# Mutations in an antibody Fv modelled against a PTS IIB subunit

The target was the lactose/cellobiose-specific IIB subunit of a phosphotransferase system (PTS) from Bacillota.

Target sequence: MKKILIACGSGVATSTVANQKISAYLDEHGFAGKYKIEQCQVSEVVEKSGNVDFCVSTTLVSGDVKCPVLAGLPLLTGVGLDKLYASILEEMQK

Starting Fv, numbered sequentially along each chain: VH: EVQLVQSGAEVKKPGESLKISCKGSGYNFANHLMGWVRQMPGKGLEWMGDIYPESGVITYSEKFKVQVTISADKSISTAYLQWSSLKASDTAMYYCARTGYDESGEAIPGIDYWGQGTLVTVSS VL: DIVMTQTPLSLSVTPGQPASISCRSSQSVLNSEGNNLLHWYLQKPGQSPQLLIYKASNRFSGVPDRFSGSGSGTDFTLKISRVEAEDVGVYYCSQGYDPPFTFGQGTKVEIK

Co-folded model of the target and the binder:
Amino acid sequence: MKKILIACGSGVATSTVANQKISAYLDEHGFAGKYKIEQCQVSEVVEKSGNVDFCVSTTLVSGDVKCPVLAGLPLLTGVGLDKLYASILEEMQK
Amino acid sequence: EVQLVQSGAEVKKPGESLKISCKGSGYNFANHLMGWVRQMPGKGLEWMGDIYPESGVITYSEKFKVQVTISADKSISTAYLQWSSLKASDTAMYYCARTGYDESGEAIPGIDYWGQGTLVTVSS
Amino acid sequence: DIVMTQTPLSLSVTPGQPASISCRSSQSVLNSEGNNLLHWYLQKPGQSPQLLIYKASNRFSGVPDRFSGSGSGTDFTLKISRVEAEDVGVYYCSQGYDPPFTFGQGTKVEIK
Repeated sequence: MKKILIACGSGVATSTVANQKISAYLDEHGFAGKYKIEQCQVSEVVEKSGNVDFCVSTTLVSGDVKCPVLAGLPLLTGVGLDKLYASILEEMQK
Repeated sequence: EVQLVQSGAEVKKPGESLKISCKGSGYNFANHLMGWVRQMPGKGLEWMGDIYPESGVITYSEKFKVQVTISADKSISTAYLQWSSLKASDTAMYYCARTGYDESGEAIPGIDYWGQGTLVTVSS
Repeated sequence: DIVMTQTPLSLSVTPGQPASISCRSSQSVLNSEGNNLLHWYLQKPGQSPQLLIYKASNRFSGVPDRFSGSGSGTDFTLKISRVEAEDVGVYYCSQGYDPPFTFGQGTKVEIK
């Protein structure tokens, strides 16, 4: 059971879009029921990073982050989306 | 109505610095990638890089990564392209270019609106 | 980098006749969401480029229906069913699949 943290800088709507895209992708790729997603503000990432397997953030994250952080902006812009999905799959298989 | 309005033409000498601007209006500036495209005289189009103004995340084309700086000031809806030391080979038309979304709100990973262009001439 | 190759590079058309431009990418631009991230632009003389077709086959707002796009993966075609004088300029294909975004060499369309 993988725990995924999604961080956005601009609020609930963009986090929901990112969550929906990641969930759909993982469900299509054999991970339905094998992950849990928590959404947070970027300011909460350092605090929450110790309790998750990896983070996908649509904005820059600074500080002492305790998990891998993937650049999630492609979830909003569509640019480079397949490379991000490949990185997510890599984290799921660790 | 989406409009991208660029700063005016520039005539410069080699070694001088330059910062050109692109002001976006008619949309939420912060939530769209703003890119820069070079067109050398008589040549095609070259993507230089872009910025997402809300987050400040920048992607550069490797060709341009050390030659220019891309930035934005979202408080005035303006993106910038900047050289610290111009070369004669920088003579070109420079366009700002917005990455857009379709009518249903789905991303178009591609340029939907272009600025009018800024002609930069660098000569001795 | 994904190389975009256009053919022909130049095209001279009698008004009212059809025109067709081919674009080939060095790798597939079809993403995992099923979108072909291939776009067509027209740069009229002395003007900025303008979007004609996005995601291979969708006409952008205000683009006349004589323009259509087709293709998938690596092979794409722009068609103009009846060329008009206002259609002269340089046509570019571009991929939005992976940075750096790249453009074809351009196809110059003229009226003869």

All structures and binding changes described here were computed rather than measured.

## Step 1. Heavy-chain P109A

P109A replaced a CDR-H3 proline that rested against target Gly78 and Val79. The variant's predicted grip on the target was tighter than before, and it became the reference, the design on which further mutations were built. Ala109 kept the same contacts, while light-chain Tyr97 gained a backbone-to-backbone hydrogen bond with target Gly80. Removing the proline ring may have let this target loop settle more closely against the Fv.

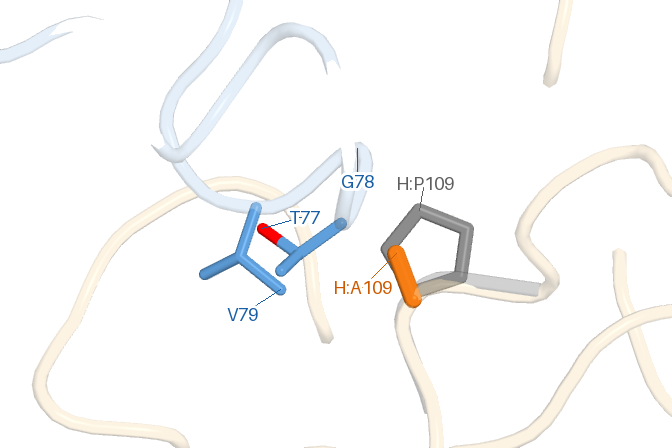
Heavy-chain P109A beside target Thr77, Gly78 and Val79, with the old side chain gray, the new one orange and target residues blue. These views use one predicted model apiece and draw its polar contacts as dashes; the discussion ignores those that don't recur across predictions.

## Step 2. Light-chain G96R

G96R put arginine in place of a CDR-L3 glycine that grazed target Gly78 and Val79. The mutation seemed to diminish predicted affinity and was discarded. Arg96 only brushed Val79, light-chain Tyr97 lost its hydrogen bond to target Gly80, and light-chain Pro99 lost its packing against Val79. The long side chain probably wedged CDR-L3 away from the target loop.

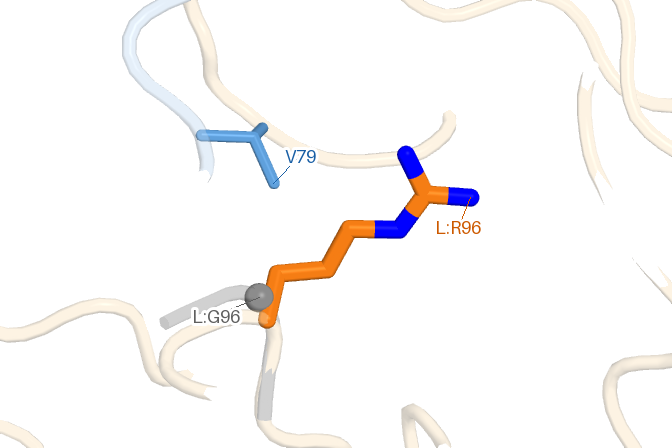
Light-chain G96R beside target Val79.

## Step 3. Heavy-chain A107Q and A109Q

Glutamine replaced both Ala107, which lay against target Thr77, and Ala109, which contacted target Gly78 and Val79. Modelled with the target, the variant was seemingly a far weaker binder, and the reference stood. No reliable binding pose emerged. The larger polar side chains may not have fitted where CDR-H3 met the target, although their separate effects were unknown.

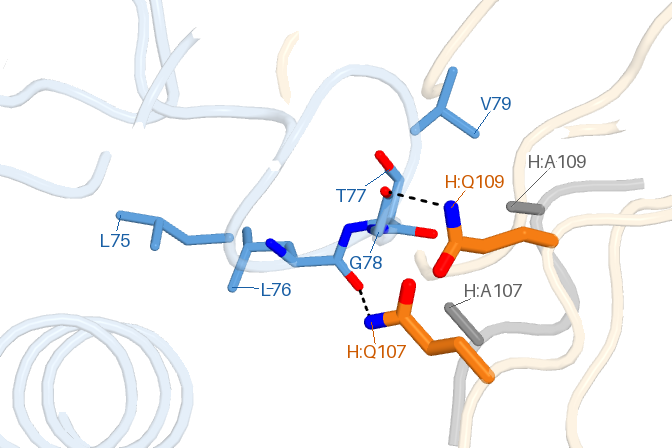
Heavy-chain A107Q and A109Q with target residues Leu75 to Val79.

## Step 4. Light-chain E33V

E33V removed a CDR-L1 glutamate that formed a salt bridge with target Lys21, hydrogen-bonded to Tyr85 and leaned on Leu81. The variant's computed grip was looser than the reference's, so it was dropped. Val33 retained only the Leu81 contact. Valine can neither pair with a charge nor accept a side-chain hydrogen bond, which likely accounted for the decline.

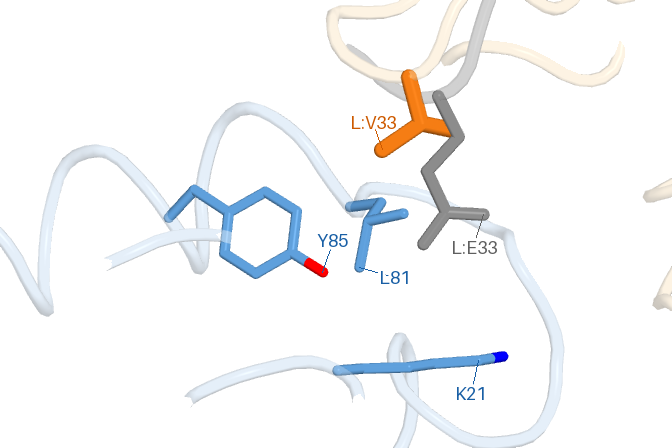
Light-chain E33V with target Lys21, Leu81 and Tyr85.

## Step 5. Heavy-chain Y101W

Y101W exchanged a CDR-H3 tyrosine, hydrogen-bonded to the backbone of target Leu76, for tryptophan. The mutation appeared to lower modelled affinity and was not kept. Trp101 made only glancing contact with Leu76, without the hydrogen bond. That loss may have contributed, as may a poorer fit of the bulkier indole ring.

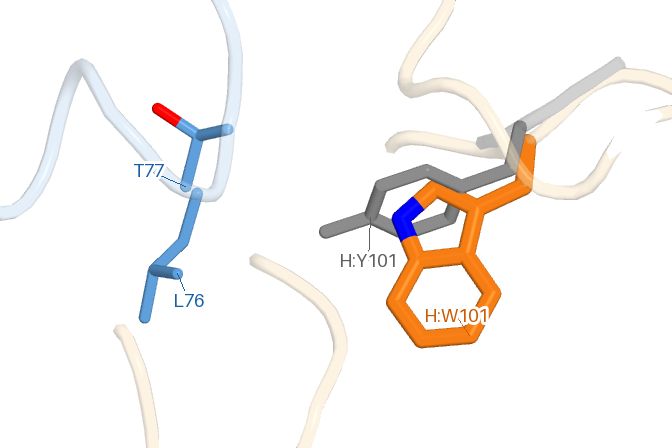
Heavy-chain Y101W near target Leu76 and Thr77.

## Step 6. Heavy-chain A109E

A109E introduced glutamate where alanine sat against target Gly78 and Val79. The variant was predicted to be a much weaker binder and was rejected. It could not be placed on the target with confidence. A carboxylate would plausibly be both crowded and poorly solvated against this nonpolar patch, consistent with the glutamine-containing variant of step 3.

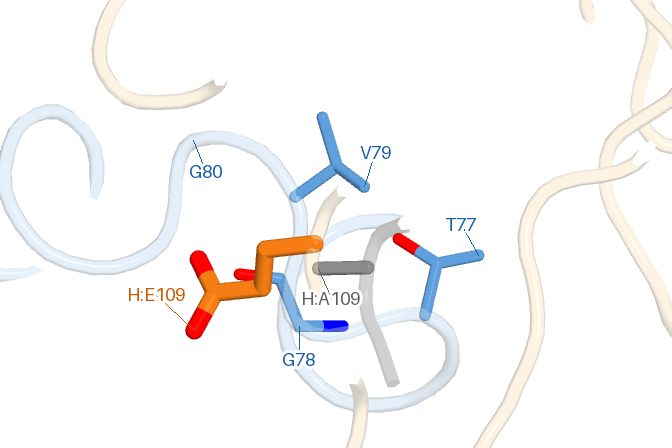
Heavy-chain A109E with target residues Thr77 to Gly80.

## Step 7. Heavy-chain A107L

A107L enlarged the CDR-H3 alanine that contacted target Thr77. The predicted hold on the target was looser than before, and alanine was retained. Leu107 spread across target Leu76, Thr77 and Gly78, but heavy-chain Tyr101 lost its hydrogen bond to the Leu76 backbone. The added bulk apparently disturbed the seating of CDR-H3 more than the wider contact helped.

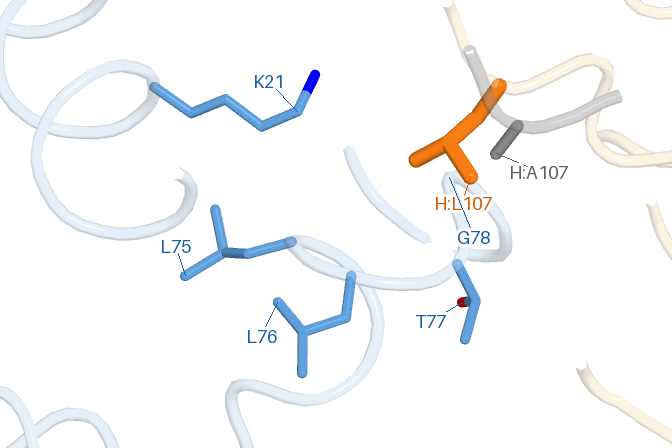
Heavy-chain A107L with target Lys21 and residues Leu75 to Gly78.

## Step 8. Heavy-chain A107H and light-chain E33L

A107H changed the alanine next to target Thr77, and E33L changed the glutamate that engaged target Lys21, Leu81 and Tyr85. Together they seemed to reduce computed affinity sharply, and neither was kept. Heavy-chain His107 contacted Thr77 and Gly78, while heavy-chain Ala109 lost its packing against Gly78. Light-chain Leu33 merely skimmed Leu81, with no salt bridge or hydrogen bond. The pair probably combined the crowding suggested by step 7 with the polar losses of step 4.

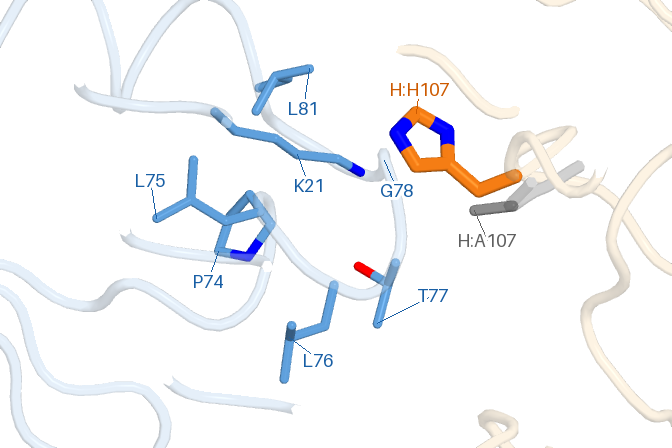
Heavy-chain A107H with target Lys21, residues Pro74 to Gly78, and Leu81.

## Step 9. Heavy-chain Y52I and light-chain F101D

Y52I replaced a CDR-H2 tyrosine lying against target Leu73 and Thr77, and F101D replaced a CDR-L3 phenylalanine lying against target Val79. When modelled, the variant looked a far weaker binder and was set aside. Its pose was too uncertain to assign contacts. Losing the broad tyrosine ring, placing a charge beside the hydrophobic valine, or both could have been responsible.

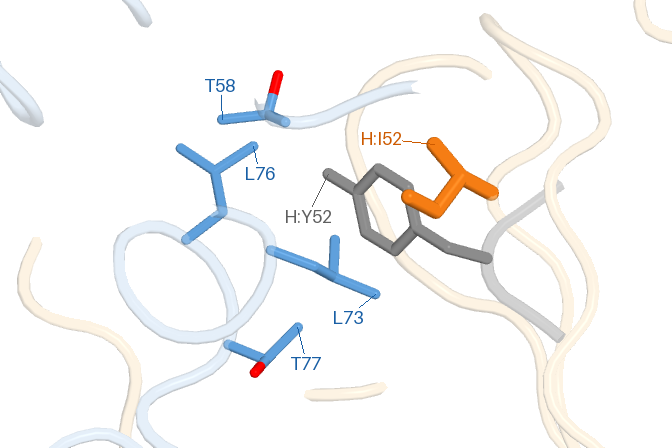
Heavy-chain Y52I with target Thr58, Leu73, Leu76 and Thr77.

## Step 10. Light-chain S32Y and D98L

S32Y altered a CDR-L1 serine that hydrogen-bonded to target Asp82 through backbone and side chain and also touched Tyr85. D98L altered a CDR-L3 aspartate in faint contact with target Gly80 and Lys83. The variant's predicted grip was much looser, leaving the reference unchanged.

Tyr32 reached target Tyr25, Glu28, His29 and Tyr85 and hydrogen-bonded to Glu28, but kept only its backbone bond to Asp82. Leu98 grazed Gly80 alone. The new contacts apparently did not make up for losing the serine hydroxyl, the negative charge near Lys83, or both.

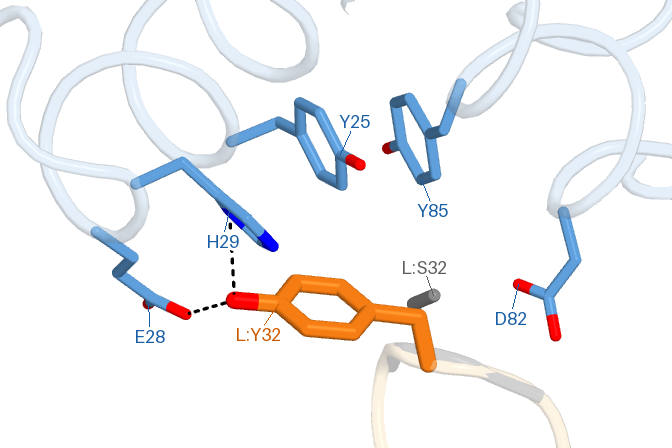
Light-chain S32Y with target Tyr25, Glu28, His29, Asp82 and Tyr85.

## Step 11. Heavy-chain V57I and light-chain F101L

V57I lengthened a CDR-H2 valine that contacted target Leu60 and Leu73, while F101L trimmed the phenylalanine on target Val79. The pair seemed to enhance predicted affinity, and both joined P109A in the new reference. Heavy-chain Ile57 kept the valine's contacts and added target Thr59, whereas light-chain Leu101 only just reached Val79. Fuller hydrophobic packing by isoleucine was a plausible cause, but neither mutation was tested alone.

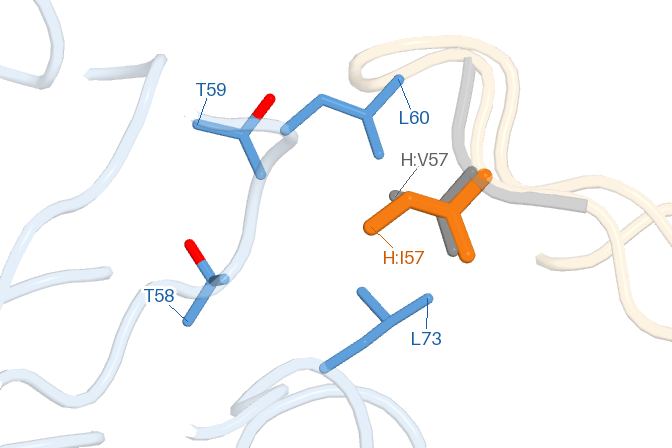
Heavy-chain V57I with target Thr58, Thr59, Leu60 and Leu73.

## Step 12. Light-chain D98Y

D98Y replaced an aspartate that, in the new reference, lay against target Lys83 and formed a salt bridge with it. Modelled in complex with the target, the variant was seemingly little different as a binder and was not adopted. Tyr98 contacted Gly80 and Lys83 and hydrogen-bonded to the lysine. These interactions may have roughly offset the lost salt bridge.

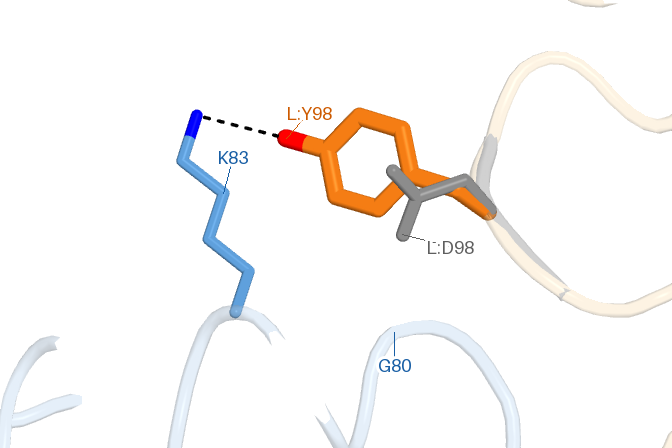
Light-chain D98Y beside target Gly80 and Lys83.

## Step 13. Heavy-chain Y101F and light-chain E33D

Y101F removed the hydroxyl from the tyrosine bonded to the target Leu76 backbone, and E33D shortened the glutamate serving target Lys21, Leu81 and Tyr85. The computed grip was about as tight as before, so the reference stayed.

Heavy-chain Phe101 only brushed Leu76. Light-chain Asp33 lost the Leu81 contact but preserved the salt bridge and hydrogen bond, and neighboring Ser32 gained packing against target Tyr25 and Tyr85. This suggested that the carboxylate mattered more than side-chain length, and that the Tyr101 hydrogen bond was dispensable, at least in this combination.

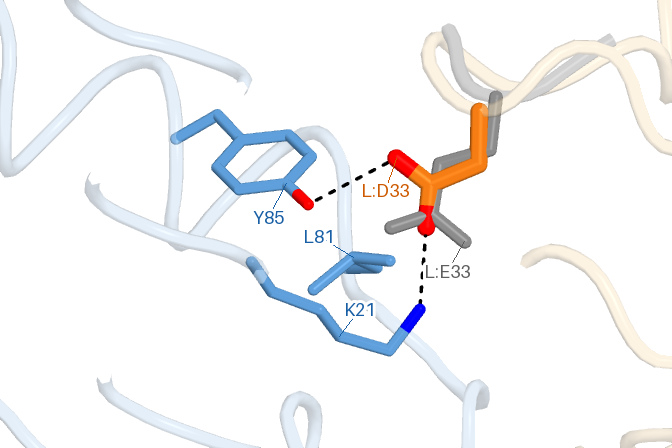
Light-chain E33D with target Lys21, Leu81 and Tyr85.

## Step 14. Heavy-chain I57V and light-chain S32R

I57V reverted the isoleucine contacting target Thr59, Leu60 and Leu73, and S32R replaced the serine hydrogen-bonded to target Asp82. The mutations appeared to weaken predicted affinity and were discarded. Heavy-chain Val57 touched the same residues, and heavy-chain Glu54 gained a hydrogen bond to the backbone of target Ser10. Light-chain Arg32 lay against Asp82 and kept the backbone bond, but not the side-chain one. That loss echoed step 10 and may have been the cost, though the smaller valine could also have contributed.

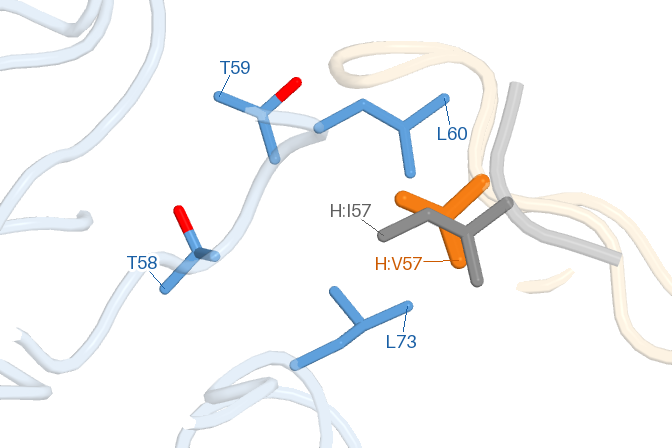
Heavy-chain I57V with target Thr58, Thr59, Leu60 and Leu73.

## Step 15. Heavy-chain Y52R and light-chain N31H

Y52R replaced the tyrosine on target Leu73 and Thr77, and N31H replaced a CDR-L1 asparagine that lightly touched target Leu81 and Asp82. The modelled variant was seemingly a far weaker binder and was not carried forward. No dependable pose was obtained. Together with step 9, this hinted that the largely nonpolar patch preferred an aromatic ring at heavy-chain position 52, although both variants carried a second mutation.

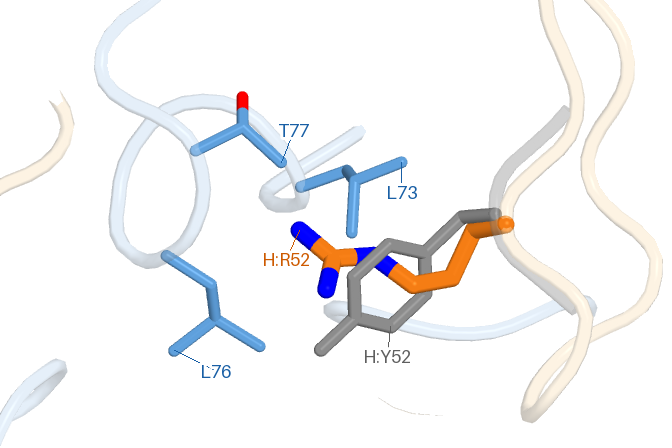
Heavy-chain Y52R, laid onto the earlier design's pose, with target Leu73, Leu76 and Thr77.

## Step 16. Heavy-chain E106R and light-chain L101F

E106R reversed the charge of a CDR-H3 glutamate salt-bridged to target Lys21, and L101F restored phenylalanine where leucine grazed target Val79. The predicted grip was neither appreciably tighter nor looser, and the reference was retained. Heavy-chain Arg106 made no persistent target contact, while light-chain Phe101 again rested on Val79. Either both changes mattered little, or the regained packing balanced the lost salt bridge.

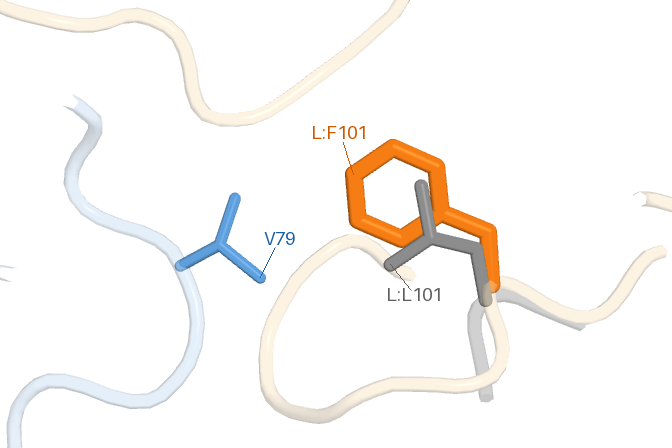
Light-chain L101F beside target Val79.

## The final design

The best design was the reference from step 11, carrying heavy-chain V57I and P109A and light-chain F101L. It was predicted to bind far better than the starting Fv, and its interface was modelled with confidence.

Final sequence: VH: EVQLVQSGAEVKKPGESLKISCKGSGYNFANHLMGWVRQMPGKGLEWMGDIYPESGIITYSEKFKVQVTISADKSISTAYLQWSSLKASDTAMYYCARTGYDESGEAIAGIDYWGQGTLVTVSS VL: DIVMTQTPLSLSVTPGQPASISCRSSQSVLNSEGNNLLHWYLQKPGQSPQLLIYKASNRFSGVPDRFSGSGSGTDFTLKISRVEAEDVGVYYCSQGYDPPLTFGQGTKVEIK

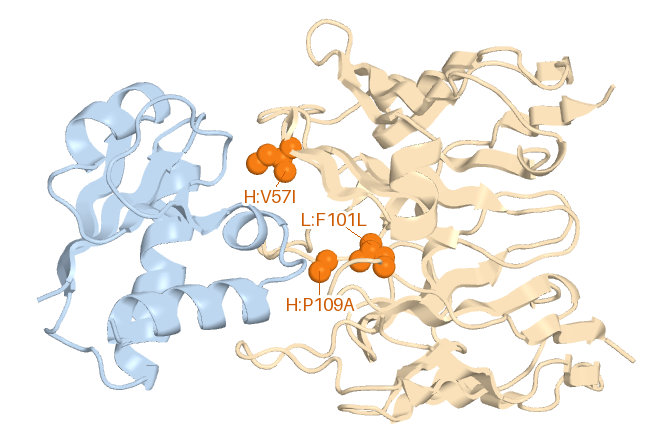
The final complex, with the target pale blue, the Fv pale orange and the side chains changed by heavy-chain V57I and P109A and light-chain F101L as orange spheres.

## What the predictions favored

The interface centered on target residues Leu76 to Gly80. Here the predictions favored small side chains, with alanine at heavy-chain positions 107 and 109, and nonpolar neighbors for target Val79: light-chain Pro99 and leucine or phenylalanine at light-chain position 101. Heavy-chain position 101 accepted tyrosine or, in a paired change, phenylalanine. The adjoining patch around target Leu60 and Leu73 appeared to suit aromatic Tyr52 and branched, hydrophobic Ile57 of the heavy chain, on evidence from paired mutations only.

Around this core, the predictions favored polar light-chain partners: an acid at position 33 for target Lys21 and Tyr85, and probably serine at position 32 for target Asp82. Light-chain Tyr97 also bonded to Asp82 and Gly80 but was never varied. Light-chain position 98 accepted aspartate or tyrosine beside target Lys83.

The changes to avoid were added bulk or charge against the central loop (heavy-chain 107 and 109, light-chain 96), tryptophan at heavy-chain 101 and hydrophobic residues at light-chain 33. Larger side chains that touched more of the target were disfavored when established interactions were lost in the exchange.